# Designing a nanobody against an Oceanimonas ATP-dependent Zn protease

Target, the ATP-dependent Zn protease from Oceanimonas (possibly a single domain of it): MGRVEWLWLPALEDSVKARIDSGAKTSSMSATDIIEFEREGEAWIRFRFRHDNHLAQLEAPLSRYVRIRQANSKKADRRPVVLLPVRVGDLEKNVEFTLKDRTRMLYPVLLGREFMSDDVLIDPSRLFVQPKFKP

Starting nanobody, numbered sequentially rather than by an antibody scheme: EVQLVESGGGLVQPGGSLRLSCTTSTSSFFAYTMGWYRQAPGKQRELVASIDPFGKTKYADSMKGRFTISRDNARNTVFLEMNNLTTEDTAVYYCNADRRFLAGGGGNYWGQGTQVTVSS

Predicted starting complex, target first:
Amino acid sequence: MGRVEWLWLPALEDSVKARIDSGAKTSSMSATDIIEFEREGEAWIRFRFRHDNHLAQLEAPLSRYVRIRQANSKKADRRPVVLLPVRVGDLEKNVEFTLKDRTRMLYPVLLGREFMSDDVLIDPSRLFVQPKFKP
Amino acid sequence: EVQLVESGGGLVQPGGSLRLSCTTSTSSFFAYTMGWYRQAPGKQRELVASIDPFGKTKYADSMKGRFTISRDNARNTVFLEMNNLTTEDTAVYYCNADRRFLAGGGGNYWGQGTQVTVSS
Repeated sequence: MGRVEWLWLPALEDSVKARIDSGAKTSSMSATDIIEFEREGEAWIRFRFRHDNHLAQLEAPLSRYVRIRQANSKKADRRPVVLLPVRVGDLEKNVEFTLKDRTRMLYPVLLGREFMSDDVLIDPSRLFVQPKFKP
Repeated sequence: EVQLVESGGGLVQPGGSLRLSCTTSTSSFFAYTMGWYRQAPGKQRELVASIDPFGKTKYADSMKGRFTISRDNARNTVFLEMNNLTTEDTAVYYCNADRRFLAGGGGNYWGQGTQVTVSS
């Protein structure tokens, strides 16, 4: 993989640009308007995915909350981690994403080392090595 | 448009077994929650079993221990193994594919159904 790839999001039926970042342990996805709700006895997150010309309301199962380093707010500084199926090239994975506002970032999605595991080699000098998925 | 094709239904004696299959036309099968539902004459369609993209399964209480749902993402196929069948299991069985990750319920598809008849 290059340092940027097309990420197919079945939830959108569309691809978005993802930064492939071996310096980050966890993956993150752009989200605003985050609301927790219950579906069939389990916690889910509804959120708005906004980046460039993409705007959609998505829903995903909540895996957990993670604490973030913010000013002095120890109780209110939590971000949800949600689980979504994704595809890059021929690689189909269920990925945990920390939800955060990335609308001012160059890319709406960051894929970290947990996504890469033993399955991915990174060439940071290249872009879009994997084919864009056409369903 | 996702097409779903069920197979494996038929006539079976009480205590018997059947295996239902449902093959889909989508290359995004890995991202669907797949389910089996059934509808007997004069009754409402009810969930039998479901399996989500993460492998998590759900079963209706009356099917616990007798029915097993599984999926083969490489073949775009979901299965229902039904054991120890009774006449109360007689129904049309429907395959369902549901993409639950878009708010507003888009991406919910149904097959045409396959008849299961349990009779002596």

Every structure and verdict here is a computed view of the interface, not something measured in a lab.

## F30V/T33S

Problem: Is the predicted effect of F30V/T33S on the starting nanobody's affinity positive, negative, or null?

Solution: Positive. In the binder's CDR1, Phe30 lies against target Pro10, Pro85, Val86 and Glu92, while the smaller Val30 keeps only the prolines. Neither Thr33 nor Ser33 has a steady target contact. Binder Ser27 now reaches target Pro135, and binder Ser28 meets target Pro10 and Glu13, although a few contacts elsewhere fade. Less bulk may let the loop settle, but neither replacement can take sole credit. This mutant becomes the incumbent, the best design so far, on which the next is built.

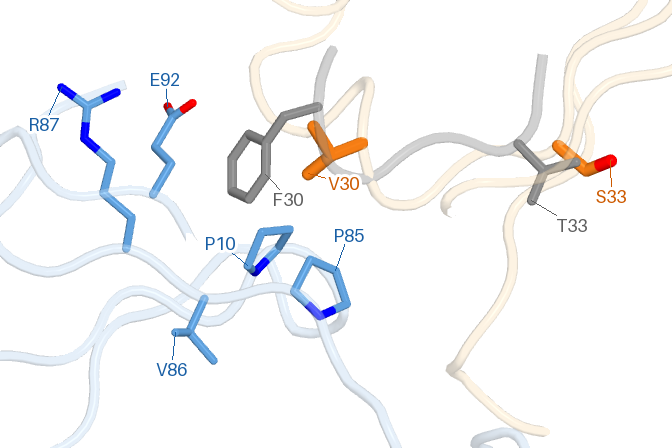
F30V/T33S near target Pro10, Pro85 and Glu92, with old side chains in gray, new ones in orange and target residues in blue. Each close-up shows one of several predicted models, with close polar atoms joined by dashes; the discussion ignores those that don't recur across predictions.

## A31V/F54S

Problem: Characterise the predicted effect of A31V/F54S on binding to the target.

Solution: Unfavourable: modelled binding suffers. Binder Val31 keeps alanine's contact with target Pro10 and adds Glu13, but binder Ser27 and Ser28 lose packing. In CDR2, Phe54 covers target Pro61, Leu83, Pro85 and Asn94. Ser54 gives up Pro61 and Leu83, lying by Pro85, Glu92 and Lys93 and hydrogen-bonding to Asn94. Lost hydrophobic cover or a crowded CDR1 could each be responsible. The incumbent stays.

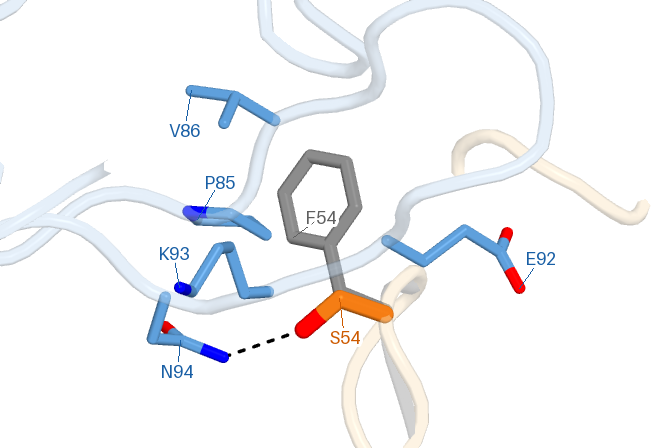
F54S near target Pro85, Glu92, Lys93 and Asn94, with the old binder laid onto the new pose.

## R100F

Problem: Rate R100F as positive, negative, or null for predicted affinity.

Solution: Positive, most likely. In the binder's CDR3, Arg100 forms a salt bridge with target Glu40 but sits near the like-charged target Arg39. Phe100 instead rests on target Trp44 and Pro61, probably trading repulsion for hydrophobic packing. Binder Lys58 takes over Glu40, while binder Tyr32 gains a hydrogen bond and Arg99 a salt bridge to target Glu13. The incumbent now carries F30V/T33S/R100F.

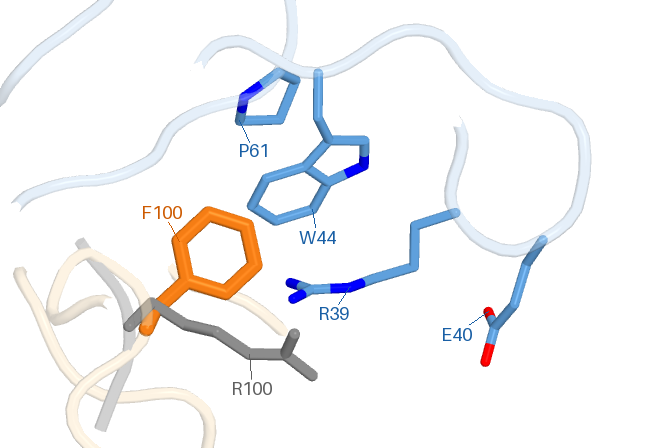
R100F with target Arg39, Glu40, Trp44 and Pro61.

## K56E/A103R

Problem: Does K56E/A103R help or harm the binder's predicted binding?

Solution: It harms it greatly. Binder Lys56 pairs with target Glu42, whereas Glu56, with the charge reversed, finds no steady partner. Binder Ala103 nestles against target Arg46, Gln57, Leu58 and Glu59, bonding backbone to backbone with Gln57. Arg103 gains a salt bridge to Glu59, but loses that backbone bond and brings positive charge close to Arg46. Either replacement could do the damage, and both are dropped.

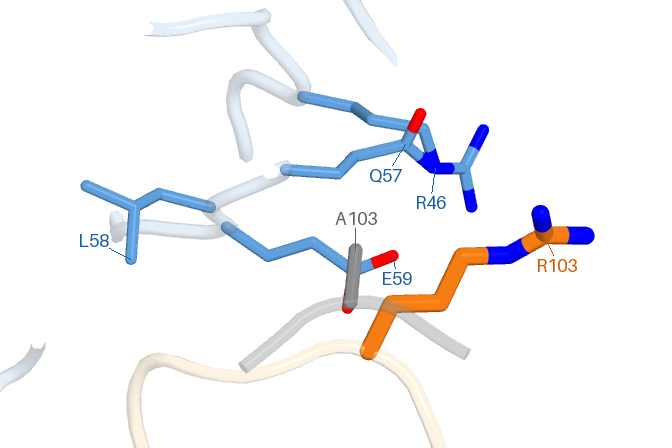
A103R with target Arg46, Gln57, Leu58 and Glu59.

## A31N/K58V

Problem: Is the computed effect of A31N/K58V on affinity positive, negative, or null?

Solution: Strongly negative. Binder Asn31 keeps alanine's packing on target Pro10 and adds hydrogen bonds to the backbone of Pro10 and Ala11. However, binder Ser27 leaves target Phe133 and Pro135, and binder Ser28 leaves Pro10. Uncharged Val58 also forfeits the binder's salt bridge from Lys58 to target Glu40. The new bonds apparently cannot repay these losses, so the incumbent stands.

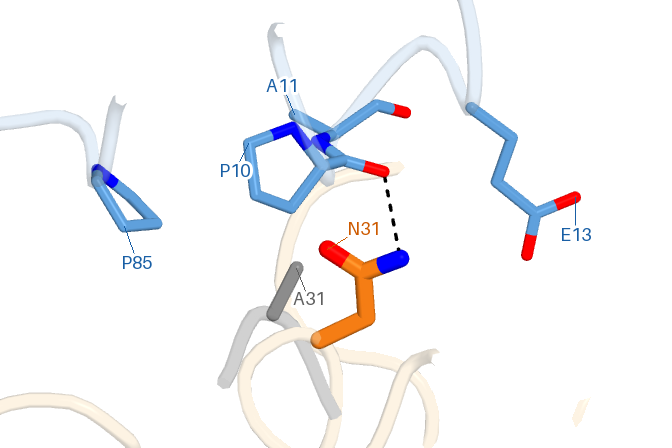
A31N near target Pro10, Ala11 and Glu13.

## S27I

Problem: How would you characterise the predicted effect of S27I on binding?

Solution: Neutral: modelled binding is essentially unaltered. Binder Ser27 touches target Phe133 and Pro135. The larger, hydrophobic Ile27 keeps Pro135 and exchanges Phe133 for Trp8 and Glu13. This looks like an even trade, and Ser27 is retained.

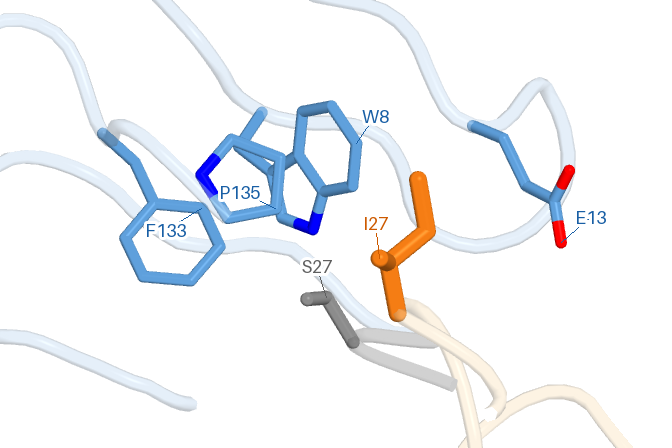
S27I with target Trp8, Glu13, Phe133 and Pro135.

## A31L

Problem: Rate A31L as positive, negative, or null for expected affinity.

Solution: Negative, most likely, and by a wide margin. Binder Leu31 touches target Glu13 as well as alanine's partner Pro10, and binder Phe54 gains packing. Yet Ser27 and Ser28 in CDR1 lose their hold on target Phe133, Pro135 and Pro10, much as in the Val31 and Asn31 mutants. This lone replacement suggests that bulk here pries the neighbouring loop residues away. Ala31 stays.

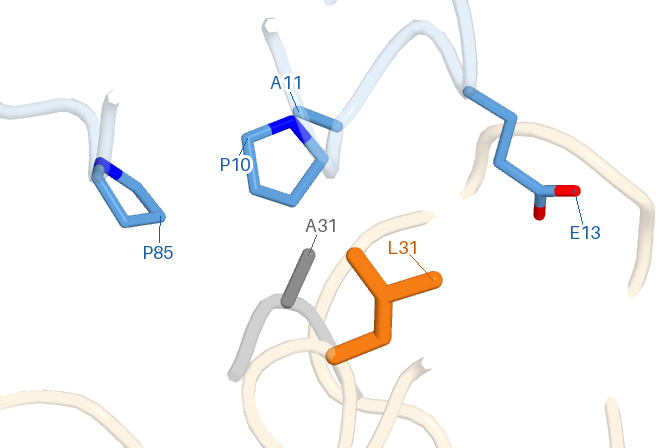
A31L near target Pro10, Ala11 and Glu13.

## F54Y

Problem: Plainly put, is F54Y predicted to help or harm binding?

Solution: Neither, really. Binder Tyr54 sits on target Pro61 and Leu83 just as Phe54 does, and adds a hydrogen bond to the Leu83 backbone. A hydroxyl must shed water to make such a bond, which may cancel the benefit. The incumbent keeps Phe54.

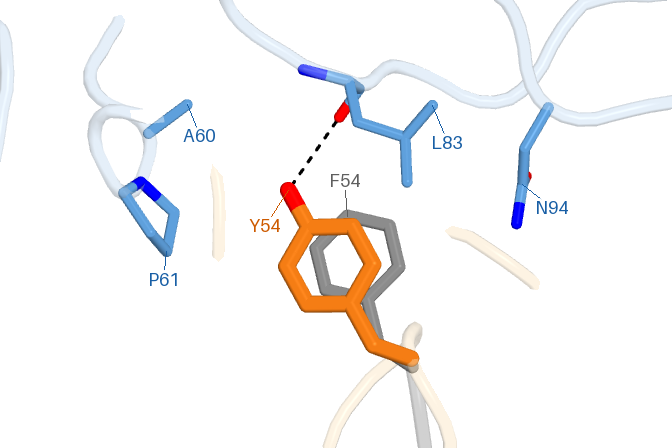
F54Y near target Pro61 and Leu83.

## K58R/F101Y

Problem: Is the modelled effect of K58R/F101Y on affinity positive, negative, or null?

Solution: Null. Binder Arg58 preserves lysine's salt bridge to target Glu40. In CDR3, Tyr101 matches Phe101, packing against target Ala11, Ala60, Leu84 and Pro85 and keeping the backbone hydrogen bond with Glu59. Conserving both the charge and the ring seems to conserve the interface. Neither replacement is carried forward.

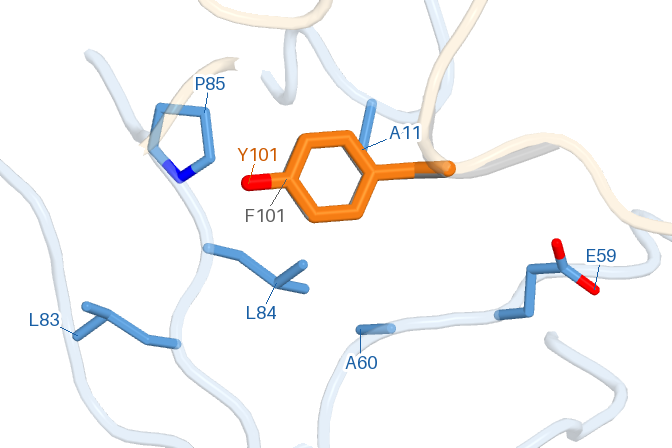
F101Y among target Ala11, Glu59, Ala60, Leu84 and Pro85.

## D98N/F100K

Problem: Characterise the expected effect of D98N/F100K on binding to the target.

Solution: Very unfavourable: predicted binding falls sharply. Binder Lys100 abandons phenylalanine's seat on target Trp44 and Pro61 and puts positive charge back near target Arg39. Binder Tyr32 and Arg99 lose their hydrogen bond and salt bridge to target Glu13. This echoes the Arg100 design, though D98N may contribute indirectly, since neither Asp98 nor Asn98 of the binder steadily touches the target. The incumbent holds.

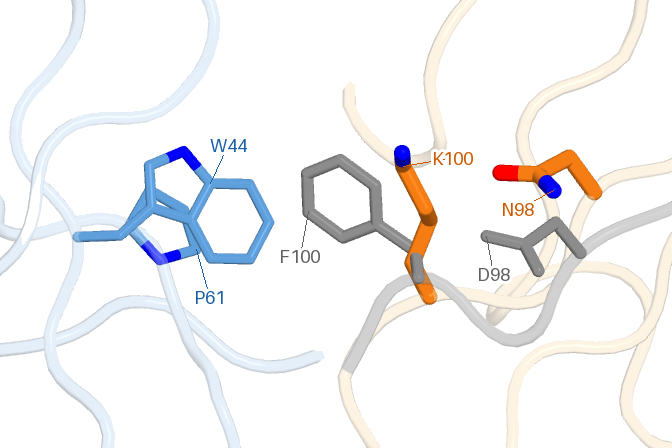
D98N/F100K with target Trp44 and Pro61.

## Y32F

Problem: Would you rate Y32F positive, negative, or null for predicted affinity?

Solution: Null, most likely. Without tyrosine's hydroxyl, binder Phe32 loses the hydrogen bond to target Glu13 and only grazes that residue. Binder Ser28 gains a hydrogen bond to the same glutamate, which may compensate. Tyr32 remains.

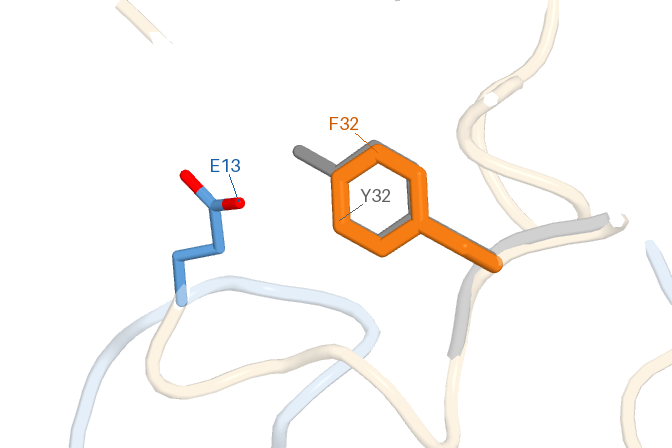
Y32F beside target Glu13.

## V30L

Problem: Does V30L help or harm modelled binding?

Solution: It harms it. Binder Leu30 touches the same target residues as Val30, Pro10 and Pro85, but binder Ser28 slips off Pro10. The longer side chain probably fits this shallow contact less well, nudging CDR1 aside. The incumbent keeps Val30.

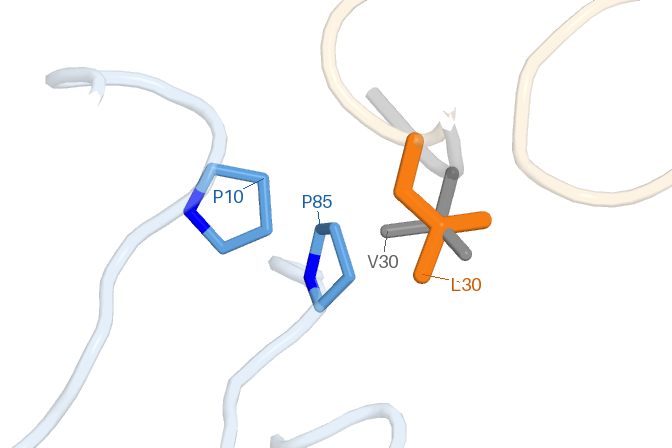
V30L against target Pro10 and Pro85.

## F101W/L102R

Problem: Is the expected effect of F101W/L102R on affinity positive, negative, or null?

Solution: Strongly negative. Binder Trp101 retains phenylalanine's contacts and adds a hydrogen bond to the backbone of target Leu83. Binder Arg102, like Leu102, only brushes the target. The losses lie nearby in CDR3: Arg99 no longer bonds to the backbone of target Ala11, and Ala103 loses its backbone bond with target Gln57 and its packing on Arg46. The bigger ring, the new charge or both may displace the loop. The mutant is discarded.

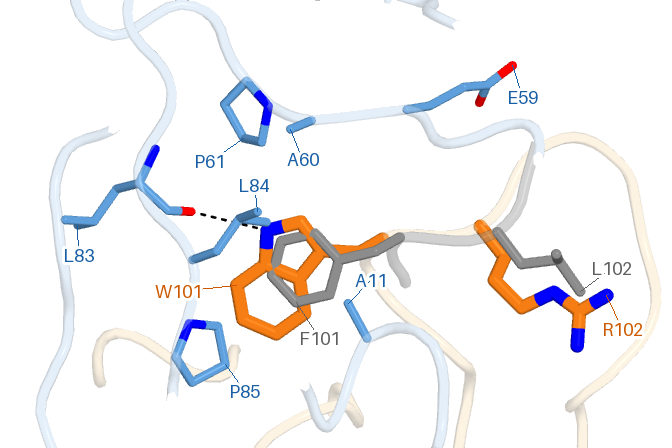
F101W/L102R near target Ala11, Glu59, Leu83, Leu84 and Pro85.

## A31D/L102F

Problem: Characterise the computed effect of A31D/L102F on binding.

Solution: Very unfavourable: predicted binding suffers badly. In the incumbent, Ala31 rests on target Pro10 and Leu102 skims target Gln57 and Glu59. The mutant cannot be placed reliably on the target, so there are no new contacts to explain the result. Trouble from Asp31 would fit the other enlargements at that position, but L102F cannot be cleared. The incumbent is unchanged.

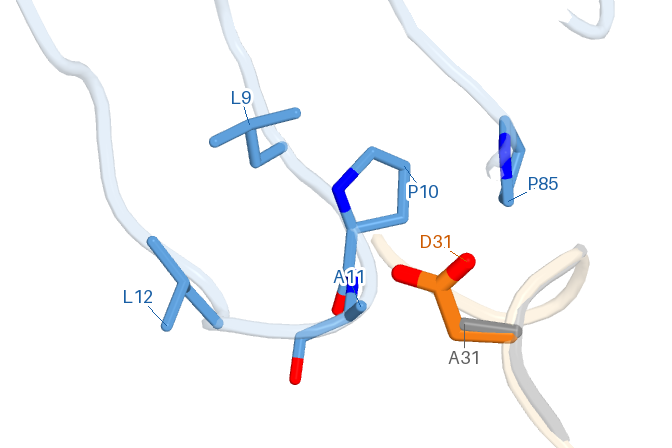
A31D near target Pro10, Ala11 and Leu12, with the mutant laid onto the earlier design's pose.

## F100M

Problem: Rate F100M as positive, negative, or null for modelled affinity.

Solution: Negative, most likely. Binder Met100 keeps phenylalanine's contact with target Trp44 but misses Pro61. Binder Tyr32 also loses its bond to target Glu13, and binder Phe101 leaves target Ala60. Hydrophobicity alone seems insufficient, as a flat ring spans this patch better than a flexible chain. Phe100 stays.

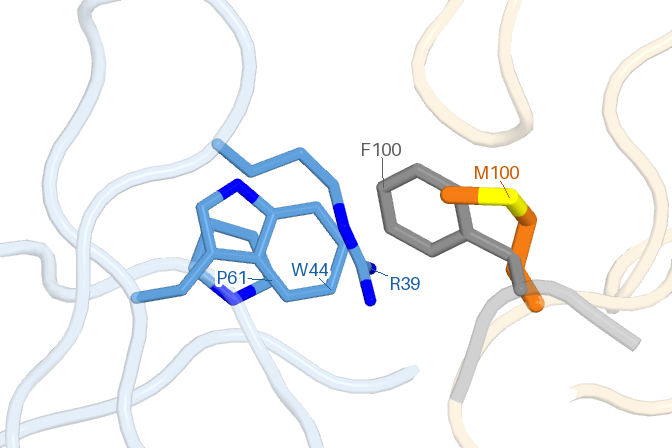
F100M with target Arg39, Trp44 and Pro61.

## V30Y

Problem: Put simply, is V30Y expected to help or harm binding?

Solution: It harms it severely. Binder Tyr30 keeps valine's contacts with target Pro10 and Pro85 and extends to Glu92, as the original Phe30 did. The contacts alone do not explain so large a drop, but together with Leu30 the result suggests that this position prefers a compact side chain. Val30 is kept.

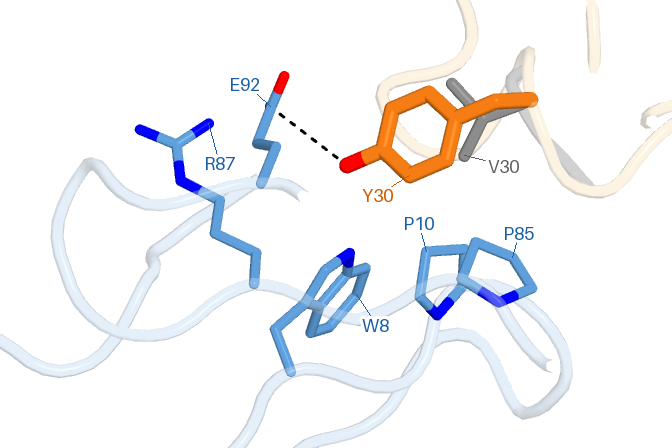
V30Y near target Pro10, Pro85 and Glu92.

## F54Y/F101G

Problem: Is the predicted effect of F54Y/F101G on affinity positive, negative, or null?

Solution: Strongly negative. Binder Gly101 keeps the backbone bond with target Glu59 but has no ring to pack against Ala11, Ala60, Leu84 and Pro85. Binder Tyr54 spreads beyond target Pro61 and Leu83 onto Leu84, Pro85 and Asn94, while binder Ser28 and Val30 lose target Pro10. Because F54Y alone is neutral, the missing ring at 101 is the likely cause. The incumbent stands.

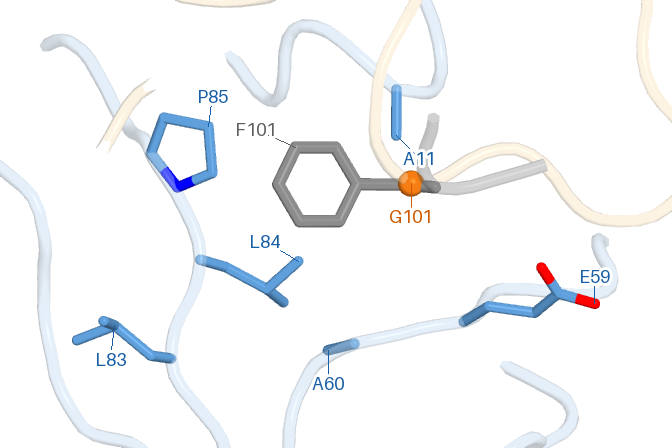
F101G with target Ala11, Glu59, Ala60, Leu84 and Pro85.

## What the target wants from a binder

The best design overall carries F30V/T33S/R100F. It is predicted to bind far better than the starting nanobody, with a confidently modelled interface.

Its sequence is: EVQLVESGGGLVQPGGSLRLSCTTSTSSFVAYSMGWYRQAPGKQRELVASIDPFGKTKYADSMKGRFTISRDNARNTVFLEMNNLTTEDTAVYYCNADRFFLAGGGGNYWGQGTQVTVSS

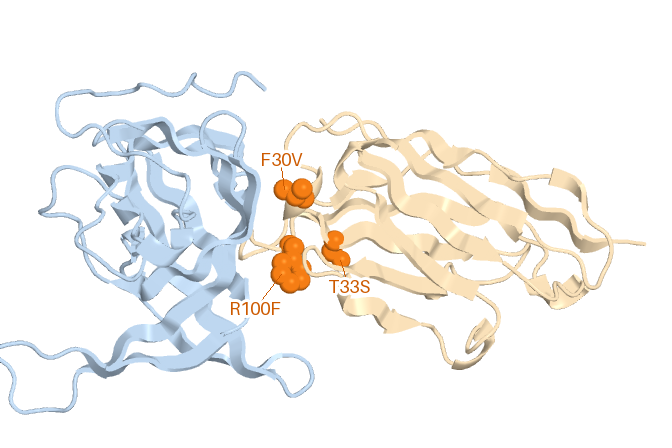
The whole final complex, with the target in pale blue, the binder in pale orange and the side chains that differ from the start as orange spheres.

The predictions favour an aromatic core. Binder position 100 does best with phenylalanine across target Trp44 and Pro61. Position 101 suits phenylalanine, or apparently tyrosine, against target Ala11, Ala60, Leu84 and Pro85, and position 54 accepts either ring over target Pro61 and Leu83.

Beside target Pro10 and Pro85, the predictions favour small binder side chains, valine at 30 and alanine at 31, whereas positions 27 and 32 tolerate the replacements tried. The best design also keeps binder Lys56, Lys58 and Arg99 paired with target Glu42, Glu40 and Glu13, and the backbones of binder Phe101 and Ala103 bonded to target Glu59 and Gln57, though no mutant tests these interactions in isolation.

The modelling argues against extra bulk at binder positions 30 and 31, against removing the core rings, and against positive charge near target Arg39 or, less certainly, Arg46. An added hydrogen bond or contact seems to be worth little if it dislodges the neighbouring loop.